An exposed strand flanked by helices and acidic residues poses a mixed chemical problem: a binder has to satisfy backbone hydrogen bonds, cover hydrophobic side chains and accommodate nearby charges. Here that site belonged to a PqqD family protein from unclassified Zetaproteobacteria, and the binder was a nanobody. All structures and outcomes below were predicted by computation, and none was measured in an experiment.

Target sequence: MPLPEHPEKIANLSSEELEGLDEVIYVRPDTGASFSLNLTAAAVLDLCDGKRSRTDIAGIIAGGTGGGTDMTRVCDDVDTILKQFVDCGLIRAAD

Starting nanobody: QVQLVESGGGVVQPGRSLRLSCAASGSLKHFDWIGWYRQAPGKQRELVASISITDGNTNYADSVKGRFTISRDNSKNTMYLQMNSLKPEDTAVYYCYAGKILYRSRGSEIYEVYWGQGTQVTVSS

Predicted starting complex, target first:
């Protein structure tokens, strides 16, 4: 599936943090399907605001990891995670 | 498509035992983790016990170690939580859950999770 240029979380996505596990449960309001994301994956989803490009998201993730970061690698990682979010229905499909 | 149904909850006195069951409508072998969470009023849902399907490793919350035992019977697609020496602090809704890894790479993890409806356990005199 093609990735949206400006990824956006679906509307009314609910979440719950699990005590002591550094994971967040997200529940799709339309299907009830539940997904557990660790904090790293949840950070990418949080940046999906419909305004940031995929490259903007990658830049923010890379900035948080310190020096020596391979931007091409980070962009590939972010795109792979975003594909999973499209497949799970956590972000809107490309229009 | 997998449904999880808990049973065995109830009201008991401190120091007594209960055994919870979780029956799955499909094969448990399709999951990577199975286990139990609980939620007391006003608190976040917390892990009680889990089993990794692939290696059989168990994990227990510190508050239940030595008192609770998780087990499973793959032939019946059922898992169990034996709860001994129950305390008022164990009062909660107990949920069974199953998780399947969708993505795990480079520090990022995404699981699909399935929850039962919950069964109430109340420990009071």
């Amino acid at each position: 599936m093609p990735l949206p240029e400006h990824p956006e979380k679906i509307a009314n996505l609910s979440s719950e943090e699990l005590e002591g596990l550094d994971e967040v449960i997200y529940v799709r309001p339309d299907t009830g399907a539940s997904f557990s994301l660790n904090l790293t994956a949840a950070a990418v989803l949080d940046l999906c605001d419909g305004k940031r490009s995929r490259t903007d998201i990658a830049g923010i993730i890379a900035g948080g990891t310190g020096g020596g970061t391979d931007m091409t690698r980070v962009c590939d990682d972010v795109d792979t995670i975003l594909k999973q979010f499209v497949d799970c229905g956590l972000i809107r499909a490309a229009d | 498509q997998v449904q999880l149904v808990e049973s065995g909850g109830g009201v008991v006195q401190p120091g007594r035992s209960l055994r919870l069951s979780c029956a799955a409508s499909g094969s448990l072998k399709h999951f990577d983790w199975i286990g139990w969470y609980r939620q007391a009023p006003g608190k976040q849902r917390e892990l009680v016990a889990s089993i990794s399907i692939t290696d059989g490793n168990t994990n227990y919350a510190d508050s239940v170690k030595g008192r609770f035992t998780i087990s499973r019977d793959n032939s019946k697609n059922t898992m169990y939580l034996q709860m001994n020496s129950l305390k008022p602090e164990d009062t909660a809704v107990y949920y069974c859950y199953a998780g399947k890894i969708l993505y795990r790479s480079r520090g990022s993890e995404i699981y699909e999770v399935y929850w039962g409806q919950g069964t109430q356990v109340t420990v009071s005199s």

Residues were numbered sequentially along each chain, without an antibody numbering scheme. In the starting model, the nanobody's third complementarity-determining region (CDR3) ran alongside target residues Ser34 to Asn38 and reached the helix bearing Ile81 and Gln84, while its framework met the target between Glu16 and Leu21. Each trial mutated the parent sequence, meaning the best design up to that point.

## Trial 1: Positions 103, 108 and 110

Three binder mutations came together: tyrosine 103 to glutamine, serine 108 to aspartate and isoleucine 110 to tyrosine. On the target, Tyr103 had touched Thr80, Ile81 and Gln84, Ser108 had met Ile81, and Ile110 had rested against Leu37, Gln84 and Phe85. The predicted effect on binding was strongly unfavorable, and the parent sequence stayed. No reliable pose emerged. Added charge or bulk near hydrophobic residues may have been responsible, but no single mutation could be blamed.

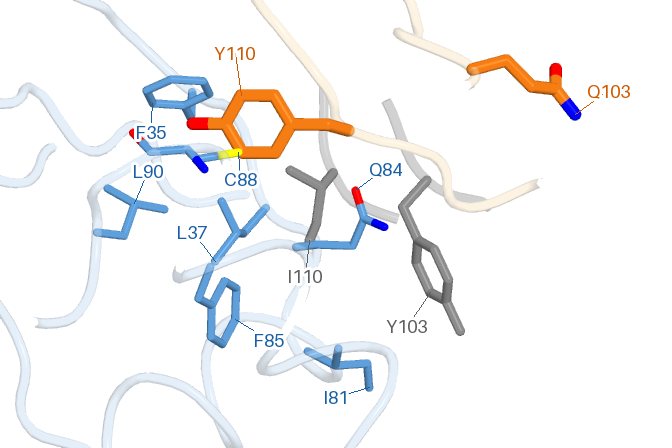
Isoleucine 110 to tyrosine and tyrosine 103 to glutamine, overlaid on the earlier pose, with old side chains gray, new ones orange and target residues, including Leu37, Ile81, Gln84 and Phe85, blue. In every panel, a dashed line is a polar contact in that particular model; the text goes by what most predictions agree on, which may be fewer bonds.

## Trial 2: Position 110

Isoleucine 110 to arginine changed only the residue lying against the target's Leu37, Gln84 and Phe85. The model estimated that this greatly diminished binding, and it was discarded. The nanobody could not be placed with confidence, probably because this largely nonpolar patch could not compensate for stripping water from a charged group.

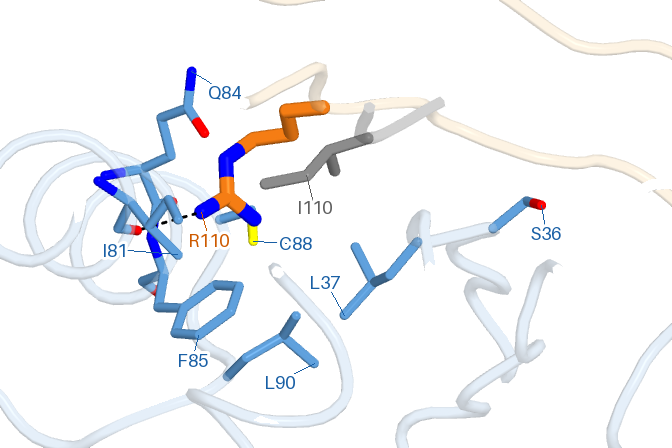
Isoleucine 110 to arginine, with target Leu37, Ile81, Gln84 and Phe85.

## Trial 3: Position 112

Glutamate 112 to aspartate shortened a side chain that had leaned on the target's Phe35. The mutation was computed to be highly unfavorable for binding and was dropped. No dependable complex was available to inspect. Since the charge was unchanged, the lost methylene group may have been needed to cover the ring while holding the carboxylate clear.

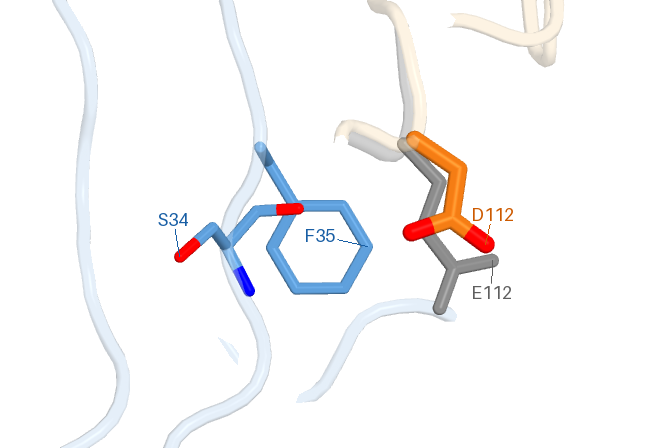
Glutamate 112 to aspartate, beside target Ser34 and Phe35.

## Trial 4: Position 111

Tyrosine 111 to phenylalanine removed the hydroxyl from a residue that touched the target's Ser36 and paired with its backbone. Predicted affinity stayed near that of the parent sequence, which was retained. Phenylalanine preserved both interactions, suggesting that the hydroxyl had contributed little.

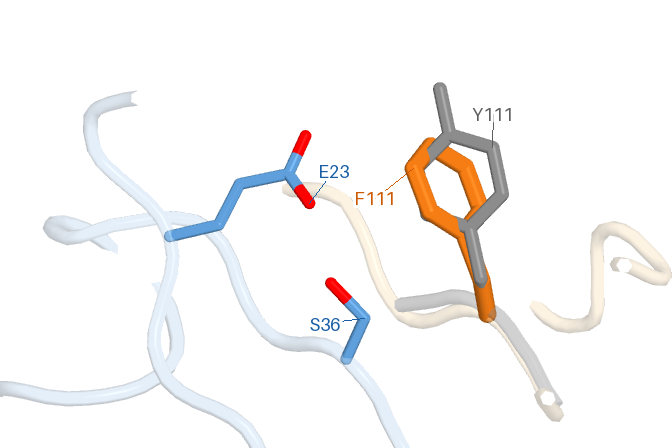
Tyrosine 111 to phenylalanine, beside target Ser36.

## Trial 5: Position 103

Tyrosine 103 to leucine replaced the ring lying on Thr80, Ile81 and Gln84 of the target helix. Modelled binding improved, and this variant became the parent sequence. Leucine reached the same residues, while binder Leu102 gained contact with target Gln84 and binder Ile110 with target Ala41. A smaller side chain may have let the neighboring loop settle closer.

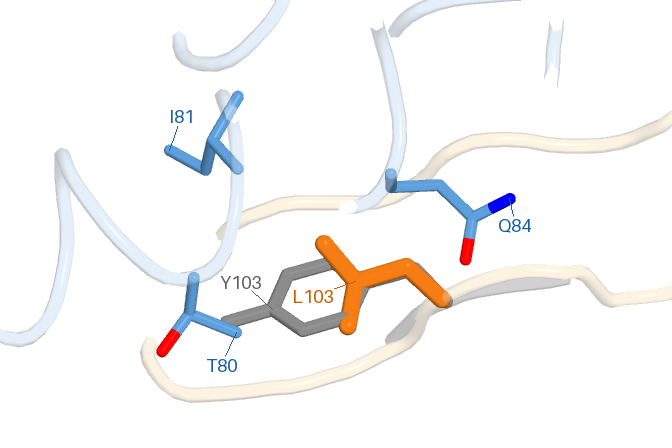
Tyrosine 103 to leucine, with target Thr80, Ile81 and Gln84.

## Trial 6: Positions 106 and 113

Arginine 106 to lysine was paired with valine 113 to tyrosine. The arginine had formed a salt bridge with target Asp77, close to the like-charged Arg73. The valine had touched target Ser34 and Ser36, pairing with the Ser34 backbone. The computed verdict on binding was strongly unfavorable, and neither mutation was kept.

Lys106 found no lasting partner, and Tyr113 kept only the backbone bond. Despite new contacts with target Ala33 and Cys88, the binder's framework lost interactions with target Leu18 and Glu19. The missing salt bridge or the bulky ring could have shifted the interface.

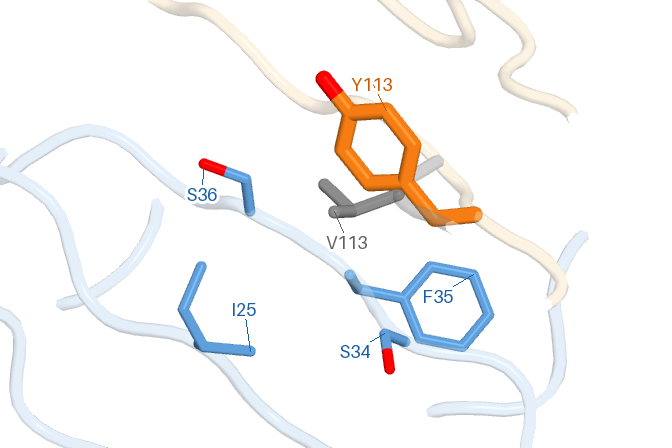
Valine 113 to tyrosine, with target Ile25, Ser34, Phe35 and Ser36.

## Trial 7: Position 111

Tyrosine 111 to valine put a small, branched residue where the ring had met target Ser36. The model estimated that this boosted binding, so valine entered the parent sequence. It kept only the backbone bond to Ser36. Binder Gly107 gained a backbone hydrogen bond to target Thr40, while binder Ile110 lost contact with target Ala41. Valine's preference for strands might have helped, but the contacts offered no clear explanation.

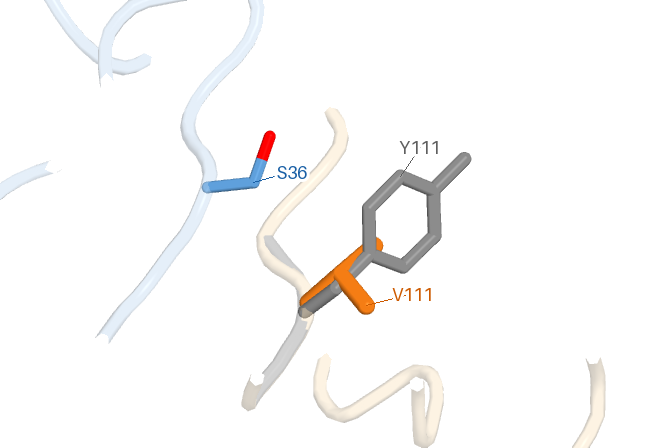
Tyrosine 111 to valine, beside target Ser36.

## Trial 8: Positions 111 and 112

Valine 111 to tyrosine accompanied glutamate 112 to arginine. The valine had paired with the backbone of target Ser36, and the glutamate had touched target Phe35. The combination was predicted to be neutral for binding and was not adopted. Tyrosine again lay against Ser36, while arginine covered target Ala33 and Phe35 and hydrogen-bonded to the Ser34 backbone. The extra contacts apparently brought no net benefit.

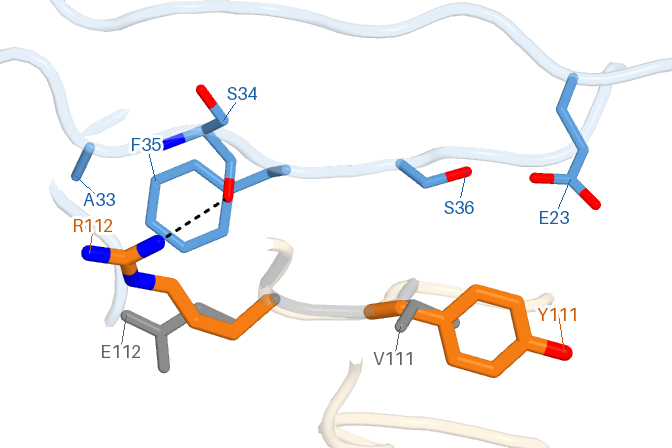
Valine 111 to tyrosine and glutamate 112 to arginine, with target Glu23 and Ala33 through Ser36.

## Trial 9: Position 112

Glutamate 112 to arginine was then made alone, at the position facing target Phe35. Expected affinity remained at baseline, leaving the parent sequence unchanged. Arginine touched target Ala33 and Phe35, and the binder's framework Gln44 met target Glu19. With charge reversal tolerated where aspartate was not, length seemed to matter more than charge.

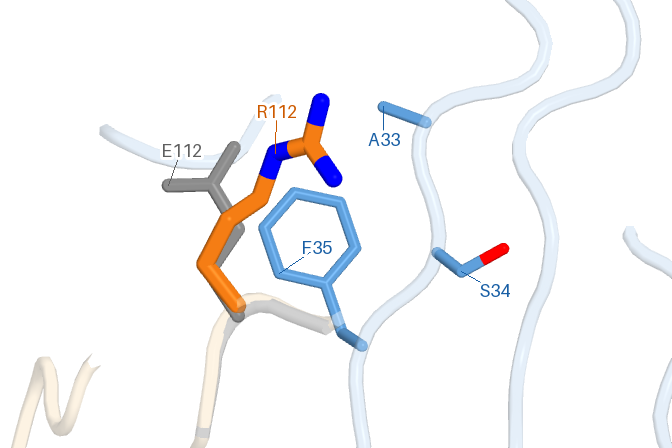
Glutamate 112 to arginine, with target Ala33, Ser34 and Phe35.

## Trial 10: Positions 99 and 111

Glycine 99 to lysine came with valine 111 to tryptophan. The glycine had made no persistent contact, and the valine had paired with target Ser36. Predicted binding improved, and both mutations were carried forward.

Lys99 formed a salt bridge with target Glu23, which no longer sat close to the binder's acidic Glu109. Trp111 kept the backbone bond and lay over Ser36, while framework Trp115 gained contact with target Ile25 and a hydrogen bond to Ser34. Better charge pairing and wider coverage were both plausible causes, and the trial did not separate them.

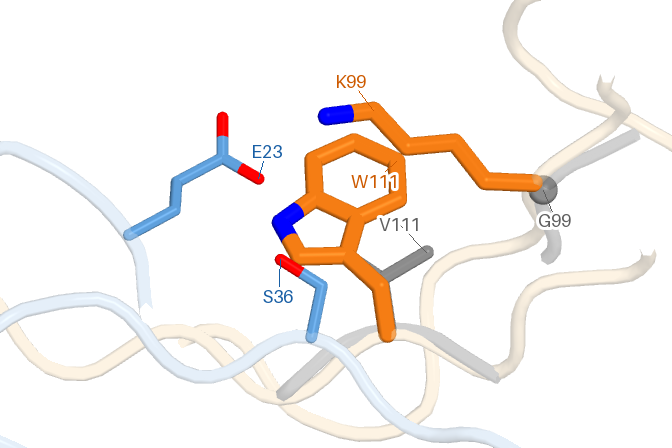
Valine 111 to tryptophan and glycine 99 to lysine, with target Glu23 and Ser36.

## Trial 11: Position 107

Glycine 107 to proline altered a residue whose backbone hydrogen-bonded to target Asn38. Its modelled effect on binding was unfavorable, so glycine stayed. Proline kept that bond and touched target Thr40, but the binder's adjacent Arg106 lost its close contacts with target Arg73 and Asp77. The rigid ring may have redirected the loop at its neighbor's expense.

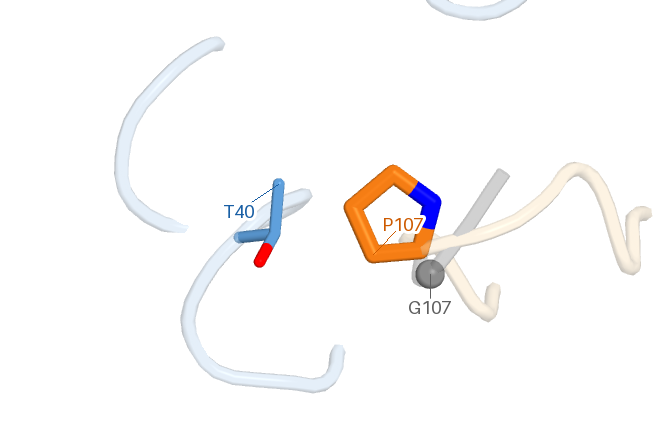
Glycine 107 to proline, beside target Thr40.

## Trial 12: Positions 102 and 109

Leucine 102 to arginine was combined with glutamate 109 to proline. The leucine had touched target Phe35 and Gln84, and the glutamate had engaged target Asn38 through close contact and backbone hydrogen bonds. The model estimated sharply diminished binding, and the pair was rejected. No trustworthy arrangement was found. Proline lacks the amide hydrogen used in strand pairing, and arginine put charge at a nonpolar contact, so either could have contributed.

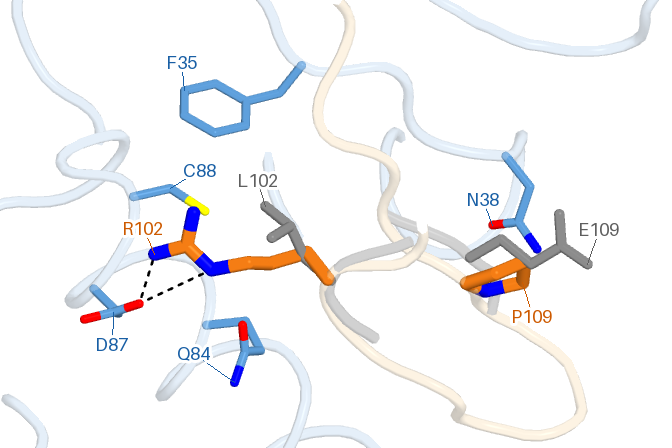
Glutamate 109 to proline and leucine 102 to arginine, with target Phe35, Asn38 and Gln84.

## Trial 13: Positions 106, 108 and 113

The mutations were arginine 106 to aspartate, serine 108 to asparagine and valine 113 to isoleucine. On the target, the arginine had touched Arg73 and Asp77, the serine Ala41 and Ile81, and the valine Ser36 and the Ser34 backbone. The set was computed to be neutral for binding, and the parent sequence stood.

Asp106 formed a salt bridge with target Arg73 but approached Asp77, seemingly trading one repulsion for another. Asn108 added hydrogen bonds to target Thr40 and the Ala41 backbone, and Ile113 touched target Ile25, Ser34 and Phe35. The cost of burying polar groups may have offset those additions.

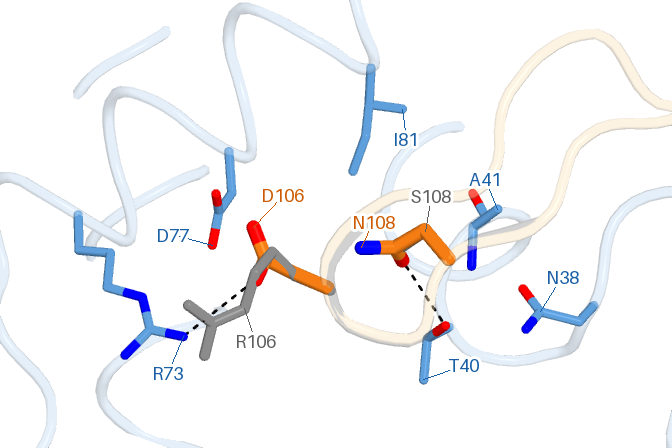
Serine 108 to asparagine and arginine 106 to aspartate, with target Thr40, Ala41, Arg73 and Asp77.

## Trial 14: Positions 106, 108 and 112

Arginine 106 to tyrosine joined serine 108 to alanine and glutamate 112 to arginine. On the target, the old arginine had met Arg73 and Asp77, the serine Ala41 and Ile81, and the glutamate Phe35. Relative to the parent sequence, the mutations raised predicted affinity, and all three were kept.

Tyr106 lay among target Ile61, Thr65, Val74 and Asp77, hydrogen-bonding to Thr65. Ala108 fitted against target Thr40, Ala41 and Ile81, and Arg112 touched target Ala33 and Phe35 while bonding to the Ser34 backbone. Because Arg112 alone had been neutral in an earlier parent sequence, better nonpolar contact at 106 or 108 seemed the likelier cause, though neither was isolated.

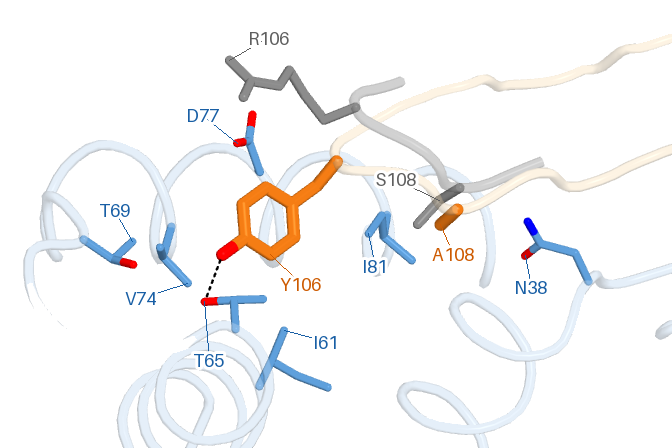
Arginine 106 to tyrosine and serine 108 to alanine, with target Ile61, Thr65, Val74, Asp77 and Ile81.

## Trial 15: Positions 103 and 109

Leucine 103 to phenylalanine was tried with glutamate 109 to proline. The leucine had covered target Thr80, Ile81 and Gln84, and the glutamate had made backbone hydrogen bonds with target Asn38. Modelled binding suffered badly, and both were discarded.

Pro109 lost those bonds and only grazed the target strand. Phe103 missed target Ile81, and binder Tyr106 withdrew from target Ile61 and Val74. Proline 109 had now featured in two large predicted losses, pointing to broken strand pairing, although it had not been tested alone.

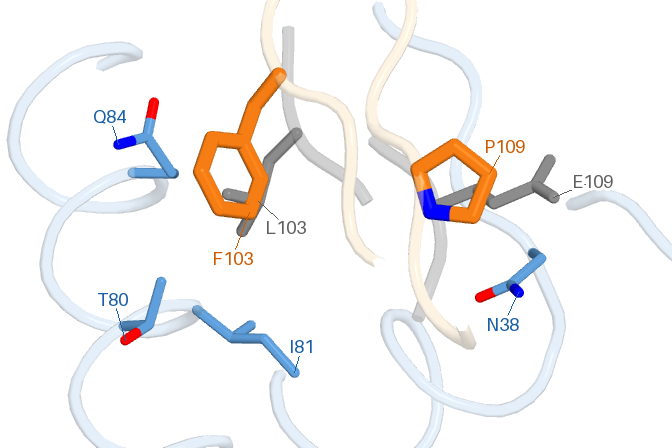
Leucine 103 to phenylalanine and glutamate 109 to proline, with target Asn38, Thr80, Ile81 and Gln84.

## Trial 16: Position 103

Leucine 103 to glutamine introduced a polar group where leucine had touched target Thr80, Ile81 and Gln84. The predicted effect on binding was neutral, so leucine remained. Glutamine kept Thr80 and Gln84, while binder Ser105 came against Thr80 and Ile81 and bonded to the target's Asp77 backbone, perhaps compensating. This tolerance suggested that glutamine had not been the main problem in trial 1.

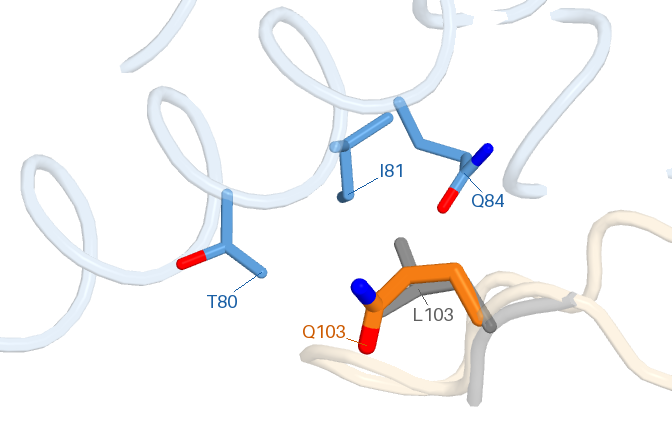
Leucine 103 to glutamine, with target Thr80, Ile81 and Gln84.

## Trial 17: Position 111

Tryptophan 111 to leucine removed the large ring lying over target Ser36. The model estimated essentially unchanged binding, and tryptophan was retained. Leucine preserved the contact and backbone bond with Ser36, although binder Ala108 lost touch with target Thr40. An aromatic ring therefore seemed unnecessary here.

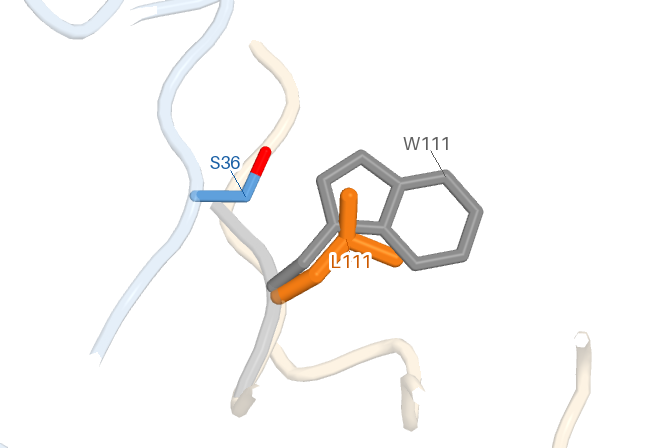
Tryptophan 111 to leucine, beside target Ser36.

## Trial 18: Position 105

Serine 105 to leucine enlarged a residue that had only brushed target Asp77, Thr80 and Ile81. The mutation was predicted to be neutral for binding and was not kept. Leucine rested on Asp77 and Thr80, polar partners that probably offered little hydrophobic reward.

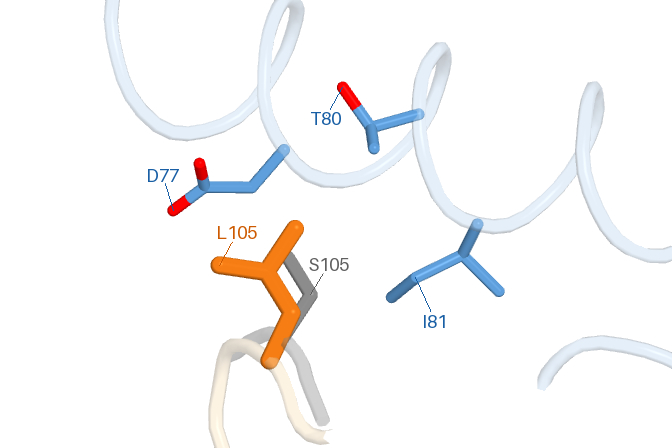
Serine 105 to leucine, with target Asp77, Thr80 and Ile81.

## The resulting design

The best design was the one from trial 14, which was predicted to be far better than the starting nanobody. It carried glycine 99 to lysine, tyrosine 103 to leucine, arginine 106 to tyrosine, serine 108 to alanine, tyrosine 111 to tryptophan and glutamate 112 to arginine, all in CDR3.

Final sequence: QVQLVESGGGVVQPGRSLRLSCAASGSLKHFDWIGWYRQAPGKQRELVASISITDGNTNYADSVKGRFTISRDNSKNTMYLQMNSLKPEDTAVYYCYAKKILLRSYGAEIWRVYWGQGTQVTVSS

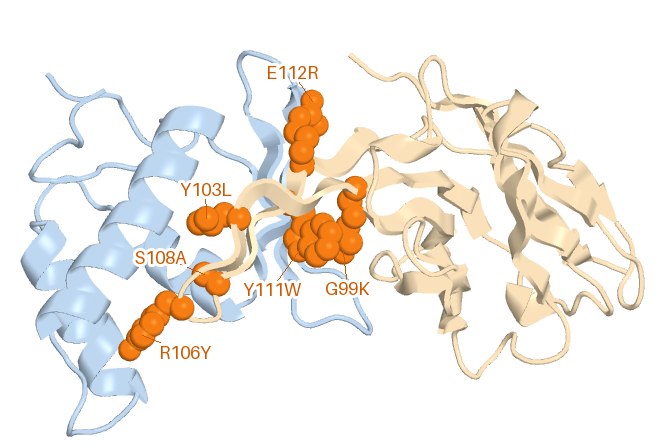
The whole final complex, with the target pale blue, the binder pale orange and side chains that differ from the start as orange spheres.

The predictions favored a binder whose positions 109, 111 and 113 paired backbone to backbone with target Asn38, Ser36 and Ser34. Along that strand, they favored isoleucine at 110 against target Leu37 and Phe85, and a long side chain of either charge at 112 over target Phe35. Position 111 accepted varied aromatic and aliphatic residues. The binder's unchanged Leu102 covered target Phe35 and Gln84, and its framework Tyr37 and Arg45 held the target stretch from Glu16 to Leu21.

Facing the target helices, the predictions favored leucine over tyrosine at binder position 103, with glutamine about as good as leucine. They also supported tyrosine at 106, alanine at 108 and lysine at 99 opposite target Glu23, although each arrived with other mutations.

The clearest things to avoid were arginine at 110, aspartate at 112 and, less severely, proline at 107. Proline at 109 and the pairing of lysine 106 with tyrosine 113 were also disfavored, on evidence from combined mutations only. Added contacts often left predicted binding unchanged, and every modelled gain preserved both the strand pairing and the nonpolar contacts beside it.